Scientist: The target is a cupin domain-containing protein from Pseudomonadota, with this sequence: MILTADSTVAHATARRKTHNGWHTTFIGKNRNTLKEGEAAPPDHGLYPMAFLVEKEAGAVVHPHFHQADQYQVVVRGSGRLGVHDIASVAVHYTDAYSAYGPIVAAEEGVAWFTLRNAWDPGARYMPEHRRQLREARAKFQHREATCGPLPPLSERELAALTSSSGGAVIAETPDGLGTWRYTVPANGSVTGPEPSTGGGQFWLVSAGSAAVTGGALLPPQSVVFLASEDAAATMLAGPGGADLICMQFPKRVRGQ

The starting minibinder is: GRLRFEDFPYSPESEELYRELFYGNDPGDKMFFSYLLGQADNIEELEAAFEQAVRERREDEDGDYTDEDAARFRRAFDRLLAYLRRQ

Structure prediction before any mutation:
């Protein structure tokens, strides 16, 4: 299944104020966007979710883990994620049950997408959940991968493109974890990696605009999701070109 | 200056408590308590930093923080205080 979320629509219809910034729903729900009385999705199988977190200067998200594999993609501002300096666009991946953080927003604040391919019931903070983490480590891989910052091309840089280019910025693993960046000239196209090698993939329009498989043109900070069963994405750049990031999840064995 | 683990001398009597609080298979436990210590110059400020950390957990937009979680955190923090007071 192919899902798209136009950033202008998401911003206009699904952005809400939080105690230290903003939260904008793009695809699916998280624990705190379920309606009262709404049943949580199953904790197994495919559940694509994407939301944008905006944090004000000095905000802290304390060390924690999630029960789902996760990408976090910084799209504005800067800060720290554990030992890593982060800035736009930085990509961070963790396997489920891998503690990370803290995330500390710099003076200009920081914003990132959280992307998952399975339901997560919410952050599990350390040290509160150290027993759960310890018990899970014998059952799951504990990979972390990062790349960036990959500064989005300016309008001028996009206009100067004469050919499509791209490649891995996180090398693809045997189970399909990987991240690729593509730059595509006006009205050009690129075909991404085969979704069947992984557990689903998100695309981010980092700059310019692009459409997937005959869909509508998507502005910057829009996202697309493809499941393992979908054909490889053909991304058509709009009249201003496109800077695109594709983030693929690893395959999980049955029963995850 | 800010509190740090290095400011509290190792004691064999405290080793089991130290391992219970900070030793794990993942460095995240030590990262959090090192962060919390770094927010305080003394025990009173450390207690204030703990209360703030509880509030921040409760207010997390991607969290599912319960009263039982807060109780677990309080117990871990009390054990940290017990360790620090034995130094």
């Amino acid at each position: 299944m192919i899902l798209t979320a136009d950033s202008t629509v998401a911003h206009a219809t699904a952005r809400r104020k939080t105690h230290n910034g903003w939260h904008t729903t793009f695809i699916g729900k998280n624990r705190n966007t379920l309606k009262e009385g709404e049943a949580a999705p199953p904790d197994h199988g495919l559940y694509p979710m994407a939301f944008l977190v905006e944090k004000e200067a000095g905000a802290v998200v304390h060390p924690h883990f999630h029960q789902a594999d996760q990408y976090q993609v910084v799209v504005r501002g800067s800060g720290r994620l554990g030992v890593h300096d982060i800035a736009s666009v930085a990509v961070h991946y963790t396997d489920a049950y891998s503690a990370y953080g803290p995330i500390v927003a710099a003076e200009e604040g920081v914003a990132w997408f959280t992307l998952r391919n399975a339901w997560d019931p919410g952050a599990r903070y350390m040290p509160e959940h150290r027993r759960q983490l310890r018990e899970a480590r014998a059952k799951f891989q504990h990979r972390e991968a990062t790349c960036g910052p990959l500064p989005p091309l300016s309008e001028r840089e996009l206009a100067a493109l004469t050919s499509s280019s791209g490649g891995a910025v996180i090398a693809e693993t045997p189970d399909g974890l990987g991240t690729w960046r593509y730059t595509v000239p006006a009205n050009g196209s690129v075909t991404g990696p085969e979704p069947s090698t992984g557990g689903g993939q998100f695309w981010l329009v980092s700059a310019g605009s692009a459409a997937v498989t005959g869909g509508a043109l998507l502005p910057p900070q829009s996202v697309v999701f493809l499941a393992s069963e979908d054909a490889a994405a053909t991304m058509l750049a709009g009249p201003g070109g496109a800077d695109l990031i594709c983030m693929q999840f690893p395959k999980r064995v049955r029963g995850q | 200056g800010r509190l740090r683990f290095e400011d509290f001398p190792y004691s064999p009597e405290s080793e089991e408590l130290y391992r219970e609080l900070f030793y794990g298979n993942d460095p995240g436990d030590k990262m959090f308590f090192s962060y919390l210590l770094g927010q305080a110059d003394n025990i009173e400020e450390l207690e204030a930093a703990f209360e703030q950390a509880v509030r921040e957990r409760r207010e997390d937009e991607d969290g599912d923080y319960t009263d039982e979680d807060a109780a677990r955190f309080r117990r871990a923090f009390d054990r940290l205080l017990a360790y620090l007071r034995r130094q």

Every structure and effect on binding discussed here is a computed estimate, presumably reasonable, and none has been measured.

What happens with E59A, in the binder's third helix?

Colleague: It is predicted to be deleterious, so the parent sequence stays. Like Glu59, the alanine rests against the target's His19 and hydrogen-bonds to it through the backbone. Nearby, the binder's Glu61 gains a hydrogen bond to the His19 backbone, while its Gly63 loses one to the target's Asn32. These small shifts don't clearly explain the drop.

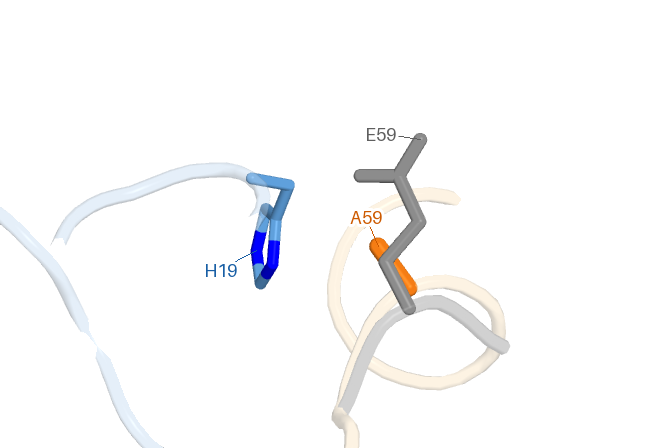
E59A beside the target's His19, with the old side chain in gray, the new one in orange and target residues in blue. Throughout, dashed lines are the polar contacts of just the one model drawn; some don't hold up in repeat predictions, and the text doesn't count them.

Scientist: What about R57M, in the same helix?

Colleague: That design scores far below the parent sequence and is set aside. Arg57 lies against the target's His62, Tyr125 and Glu128, hydrogen-bonds to the backbone of Met126 and forms a salt bridge with Glu128. With methionine, the prediction cannot place the binder reliably. Methionine is long too, but lacks the charge and hydrogen-bond donors, which are probably what this site needs.

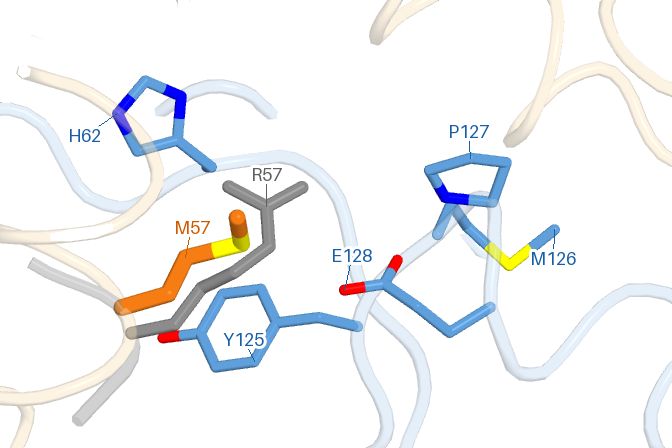
R57M with the target's His62, Tyr125, Met126, Pro127 and Glu128.

Scientist: How does Y23L do, in the loop after the first helix?

Colleague: It is predicted to be neutral, and tyrosine stays. Tyr23 only grazes the target's Arg130, whereas leucine settles against it. An arginine's hydrocarbon stem can accommodate a nonpolar neighbor, but the closer fit brings no evident gain.

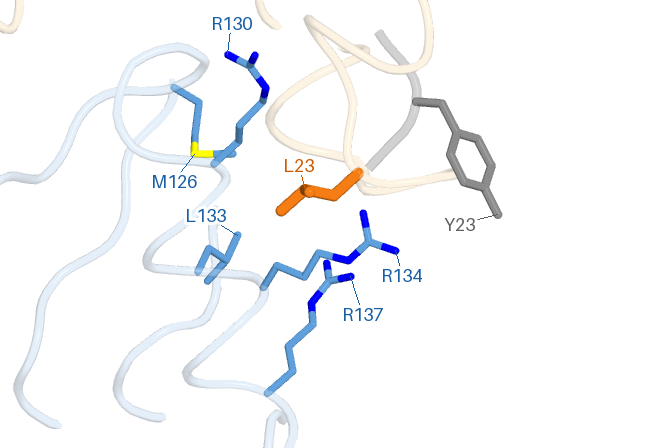
Y23L near the target's Met126, Arg130, Leu133, Arg134 and Arg137, with the old binder laid onto the new pose.

Scientist: And G63A, in the loop between the third and fourth helices?

Colleague: This design comes out ahead in the prediction and becomes the parent sequence. Gly63 makes a backbone hydrogen bond to the target's Asn32; alanine instead leans on the target's Tyr125. The binder's Glu61 trades its hydrogen bond to Asn32 for one to the backbone of the target's His19, and the binder's Asp62 leaves the target's Phe51. A methyl group against an aromatic ring, perhaps with a stiffer loop, seems to outweigh those losses.

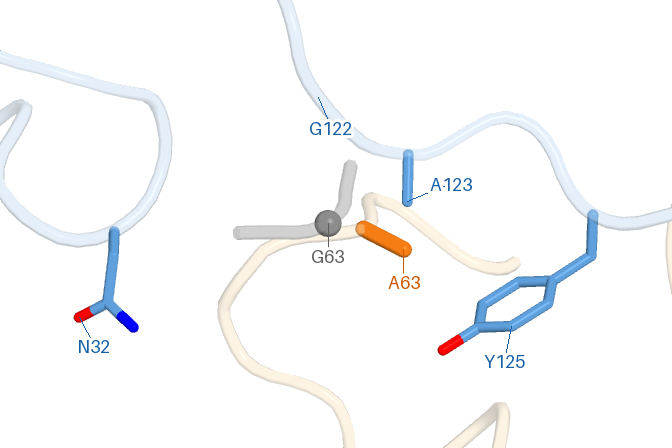
G63A with the target's Asn32, Gly122, Ala123 and Tyr125.

Scientist: What does F73V do, in the fourth helix?

Colleague: It is expected to give a stronger binder, so it joins G63A in the parent sequence. Valine touches the target's Pro127 and Glu128, just as phenylalanine does. The differences lie elsewhere: the binder's Met31 now meets the target's Pro63 and Tyr100, and its Ala53 meets the target's His62, though its Arg57 no longer lies so closely along Glu128. The smaller side chain may let neighboring helices settle onto the target.

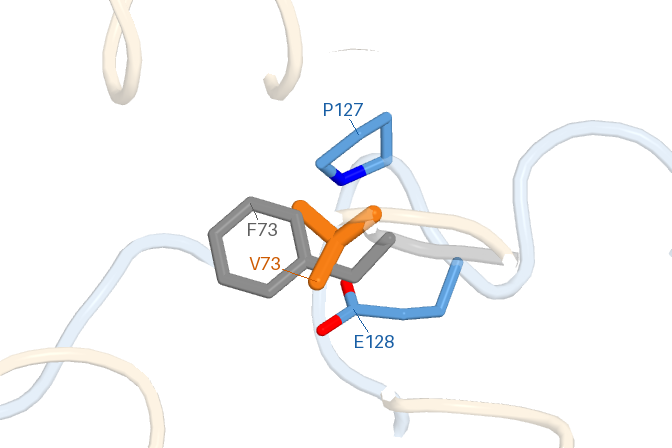
F73V beside the target's Pro127 and Glu128.

Scientist: How about D29S, in the second helix?

Colleague: The change is predicted to be beneficial and is carried forward. Asp29 sits against the target's Arg130 and forms a salt bridge with it, while serine only brushes Met126, Pro127 and Arg130. The binder's Glu20 also loses a salt bridge to Arg130, so the contacts don't account for the gain. Exposed charge pairs can be worth little, since both partners must give up water to form them.

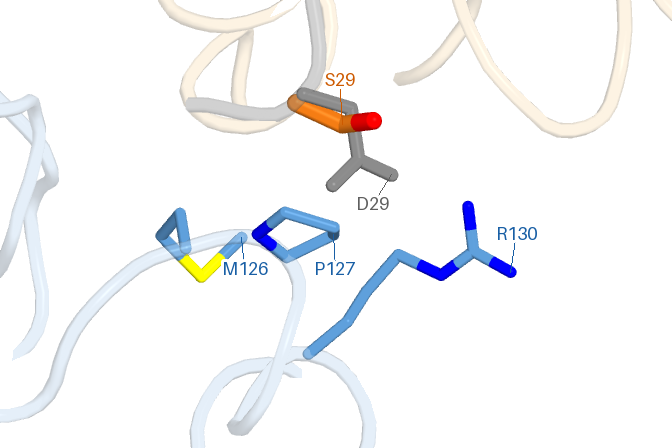
D29S near the target's Met126, Pro127 and Arg130.

Scientist: What about the same substitution in the fourth helix, D69S?

Colleague: That one comes out behind in the prediction, and aspartate stays. Asp69 touches the target's Glu128 and hydrogen-bonds to His129, but serine hardly reaches either. The binder's Arg72 also loosens from Glu128, and its Asp26 from the target's Leu133. New contacts from the binder's Tyr23 to the target's Arg130 and Arg134, and from its Ser29 to Pro127, apparently don't compensate. This position probably needs enough reach to bond with the histidine.

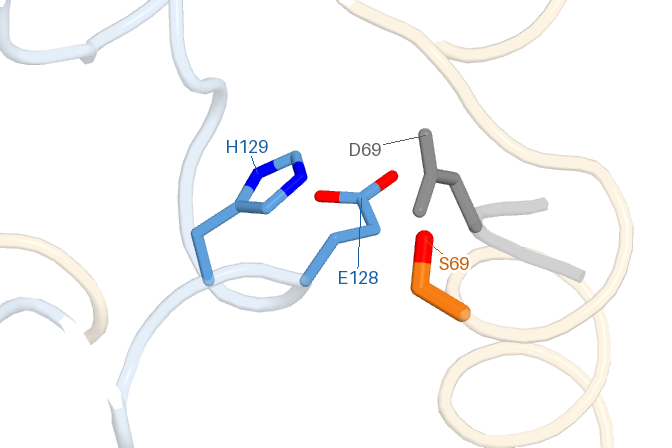
D69S beside the target's Glu128 and His129.

Scientist: How does F33V fare, in the second helix?

Colleague: It scores below the parent sequence and is dropped. Phe33 rests on the target's Pro127, a favorable kind of pairing between an aromatic face and a proline ring. Valine keeps no lasting contact with the target. The binder's Met31 and Tyr35 also lose the target's Ala99 and Pro102, respectively. Despite gains elsewhere, including the return of the binder's Glu20 salt bridge to Arg130, this helix seems less well seated.

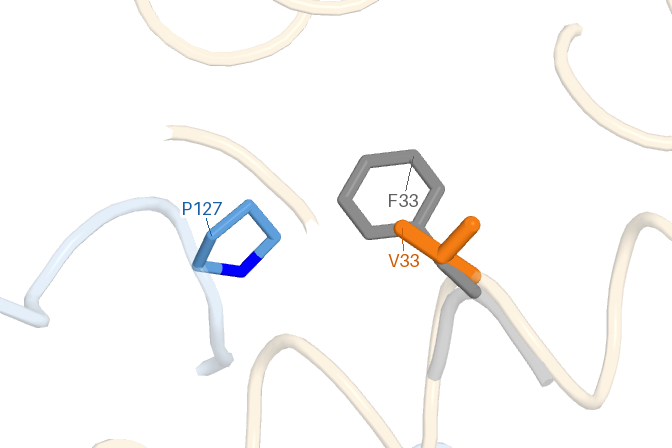
F33V beside the target's Pro127.

Scientist: And R72Y, in the fourth helix?

Colleague: The prediction has it roughly level, so arginine remains. Arg72 lies along the target's Glu128 and hydrogen-bonds to its backbone. Tyrosine gives up that bond but covers both Pro127 and Glu128, which looks like an even exchange of a polar contact for ring packing.

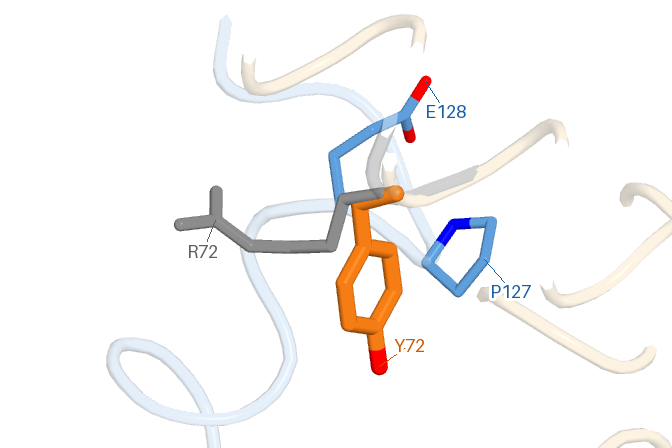
R72Y beside the target's Pro127 and Glu128.

Scientist: What happens with R57Y, in the third helix?

Colleague: It is expected to be a much weaker binder, and the parent sequence stands. As with methionine, no trustworthy bound arrangement emerges. Tyrosine offers a ring and a hydroxyl, but cannot reproduce how Arg57 pairs with the target's Glu128 and bonds to the Met126 backbone while lying against His62 and Tyr125. Both replacements suggest that bulk cannot substitute for arginine's charged tip.

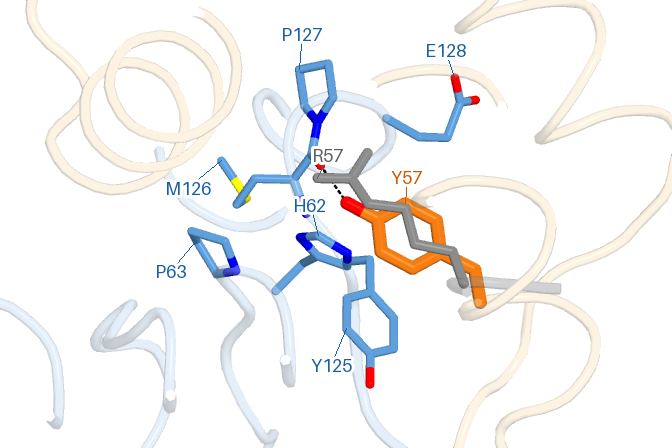
R57Y with the target's His62, Pro63, Tyr125, Met126, Pro127 and Glu128.

Scientist: What about M31F, in the second helix?

Colleague: It is predicted to be deleterious, so methionine is kept. Met31 fits against the target's Pro63, Ala99 and Tyr100; phenylalanine keeps Pro63 but otherwise shifts to His62 and Pro102. The binder's Phe32, Phe33 and Tyr35 each lose a target proline, even as new contacts form with the target's His62 and His19. The rigid ring probably displaces the helix where a flexible side chain can adapt.

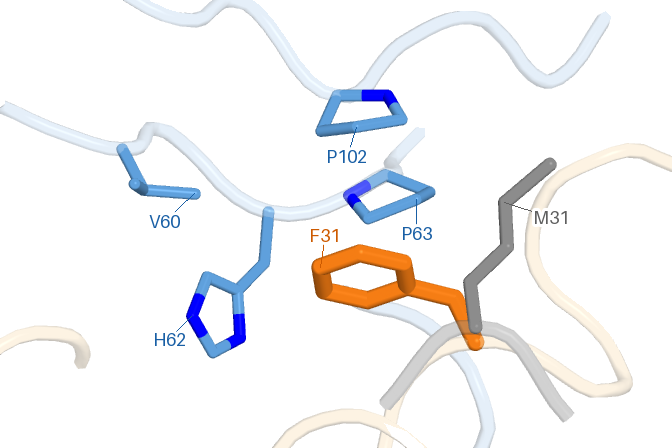
M31F near the target's Val60, His62, Pro63 and Pro102, with the old binder laid onto the new pose.

Scientist: How does E61H do, in the loop after the third helix?

Colleague: It scores about the same as the parent sequence and isn't adopted. Glu61 touches the target's Thr18 and His19, hydrogen-bonding to the latter's backbone and side chain. Histidine merely skims the target's Arg31 and Asn32. The binder's Asp62 gains hydrogen bonds to the target's Asn32 and Ala123, while its Asp69 loses the one to His129. The loop seems able to make up for the missing glutamate.

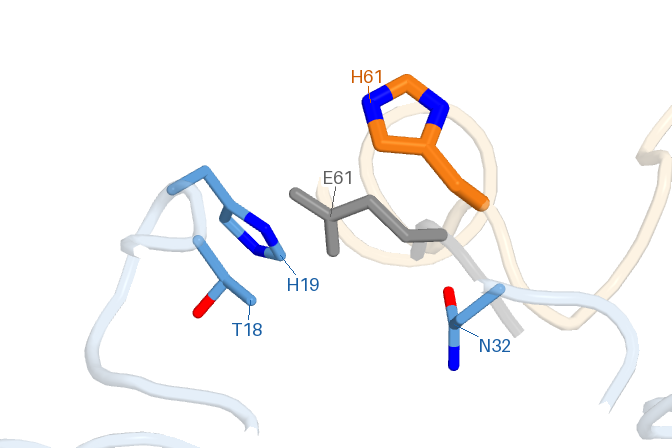
E61H with the target's Thr18, His19 and Asn32.

Scientist: And L80F, in the fourth helix?

Colleague: This design comes out behind in the prediction, and leucine stays. Neither side chain has a stable contact with the target, although the binder's Asp26 moves from the target's Leu133 to Arg130. The interface offers little explanation; the larger ring may disturb the binder's own packing.

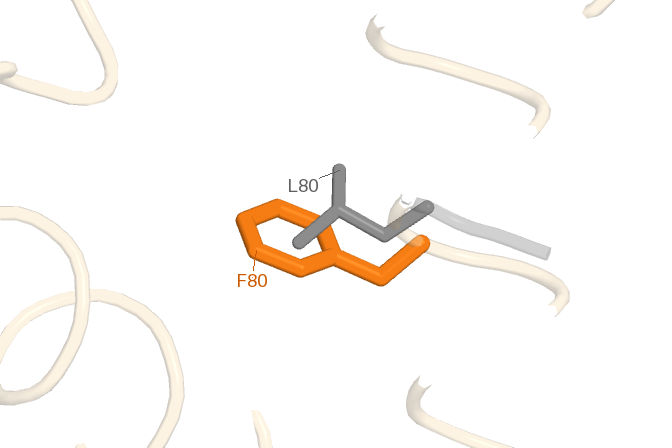
L80F, with no target residue close enough to be drawn.

Scientist: What does F32M do, in the second helix?

Colleague: A weaker binder is expected, so phenylalanine is retained. Phe32 sits on the target's Pro63, while methionine spreads across His62, Pro63 and Pro127. The binder's Arg57 draws closer to the target's Glu128, and its Asp26 loses Leu133. Touching more residues doesn't help here, perhaps because a flat, rigid ring suits the proline better.

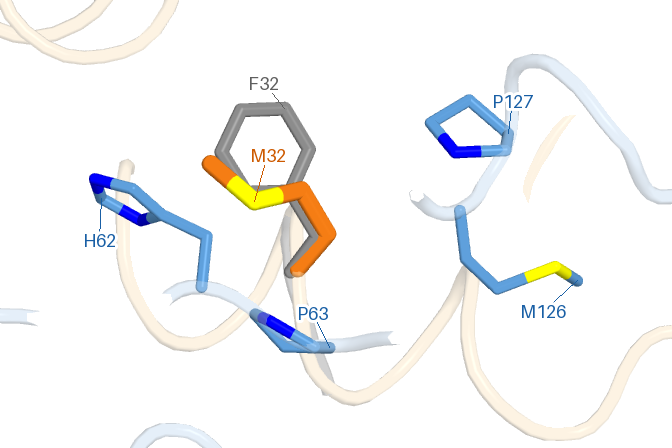
F32M with the target's His62, Pro63, Met126 and Pro127.

Scientist: How about E61W, in the loop after the third helix?

Colleague: It is predicted to be neutral, leaving the parent sequence unchanged. Tryptophan gives up glutamate's hydrogen bonds to the target's His19, lies across Thr18, His23, Asn30 and Asn32, and bonds to Asn32 through its backbone. The binder's Asp62 gains a salt bridge with the target's Arg116. Together with the histidine result, this suggests a position that tolerates quite different side chains.

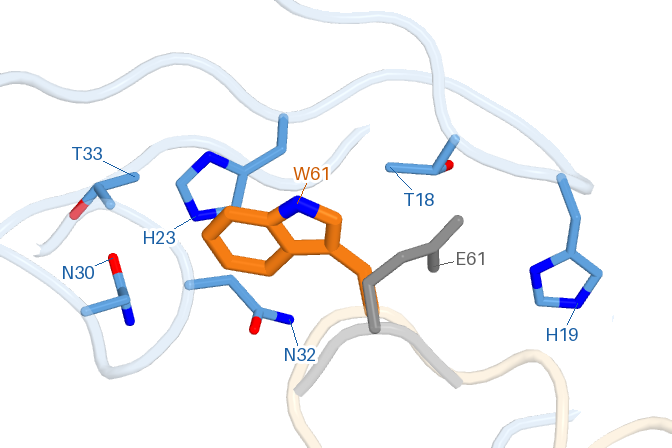
E61W with the target's Thr18, His19, His23, Asn30, Asn32 and Thr33.

Scientist: Which design is best overall?

Colleague: The one combining G63A, F73V and D29S, which scores far above the starting design and has a confidently predicted interface: GRLRFEDFPYSPESEELYRELFYGNDPGSKMFFSYLLGQADNIEELEAAFEQAVRERREDEDADYTDEDAARVRRAFDRLLAYLRRQ

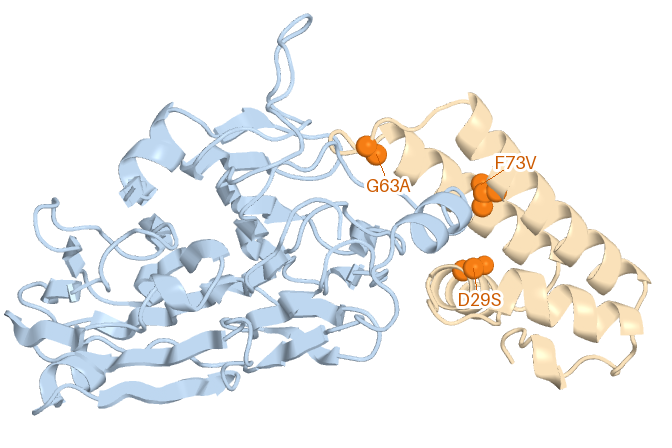
The whole final complex, with the target in pale blue, the binder in pale orange and the side chains that differ from the start as orange spheres.

Scientist: So what does this target want from a binder?

Colleague: Above all, the predictions favor arginine at binder position 57, linking the target's His62, Tyr125, Met126 and Glu128. They also favor a nonpolar face on the second helix: flexible Met31 against the target's Pro63, Ala99 and Tyr100, with aromatic Phe32 and Phe33 on its Pro63 and Pro127. The binder's Asp69 supplies a hydrogen bond to the target's His129, and glutamate is preferred to alanine at position 59, beside the target's His19.

Small side chains do well at other binder positions: alanine at 63 against the target's Tyr125, valine at 73 against its Pro127 and Glu128, and serine at 29. Positions 23, 61 and 72 accept the alternatives tried, without gain.

The predictions argue against replacing the binder's Arg57 with an uncharged residue, removing the rings at 32 or 33, shortening Asp69, or putting phenylalanine at 31 or 80. They also caution against assuming that an extra contact or salt bridge makes a better design.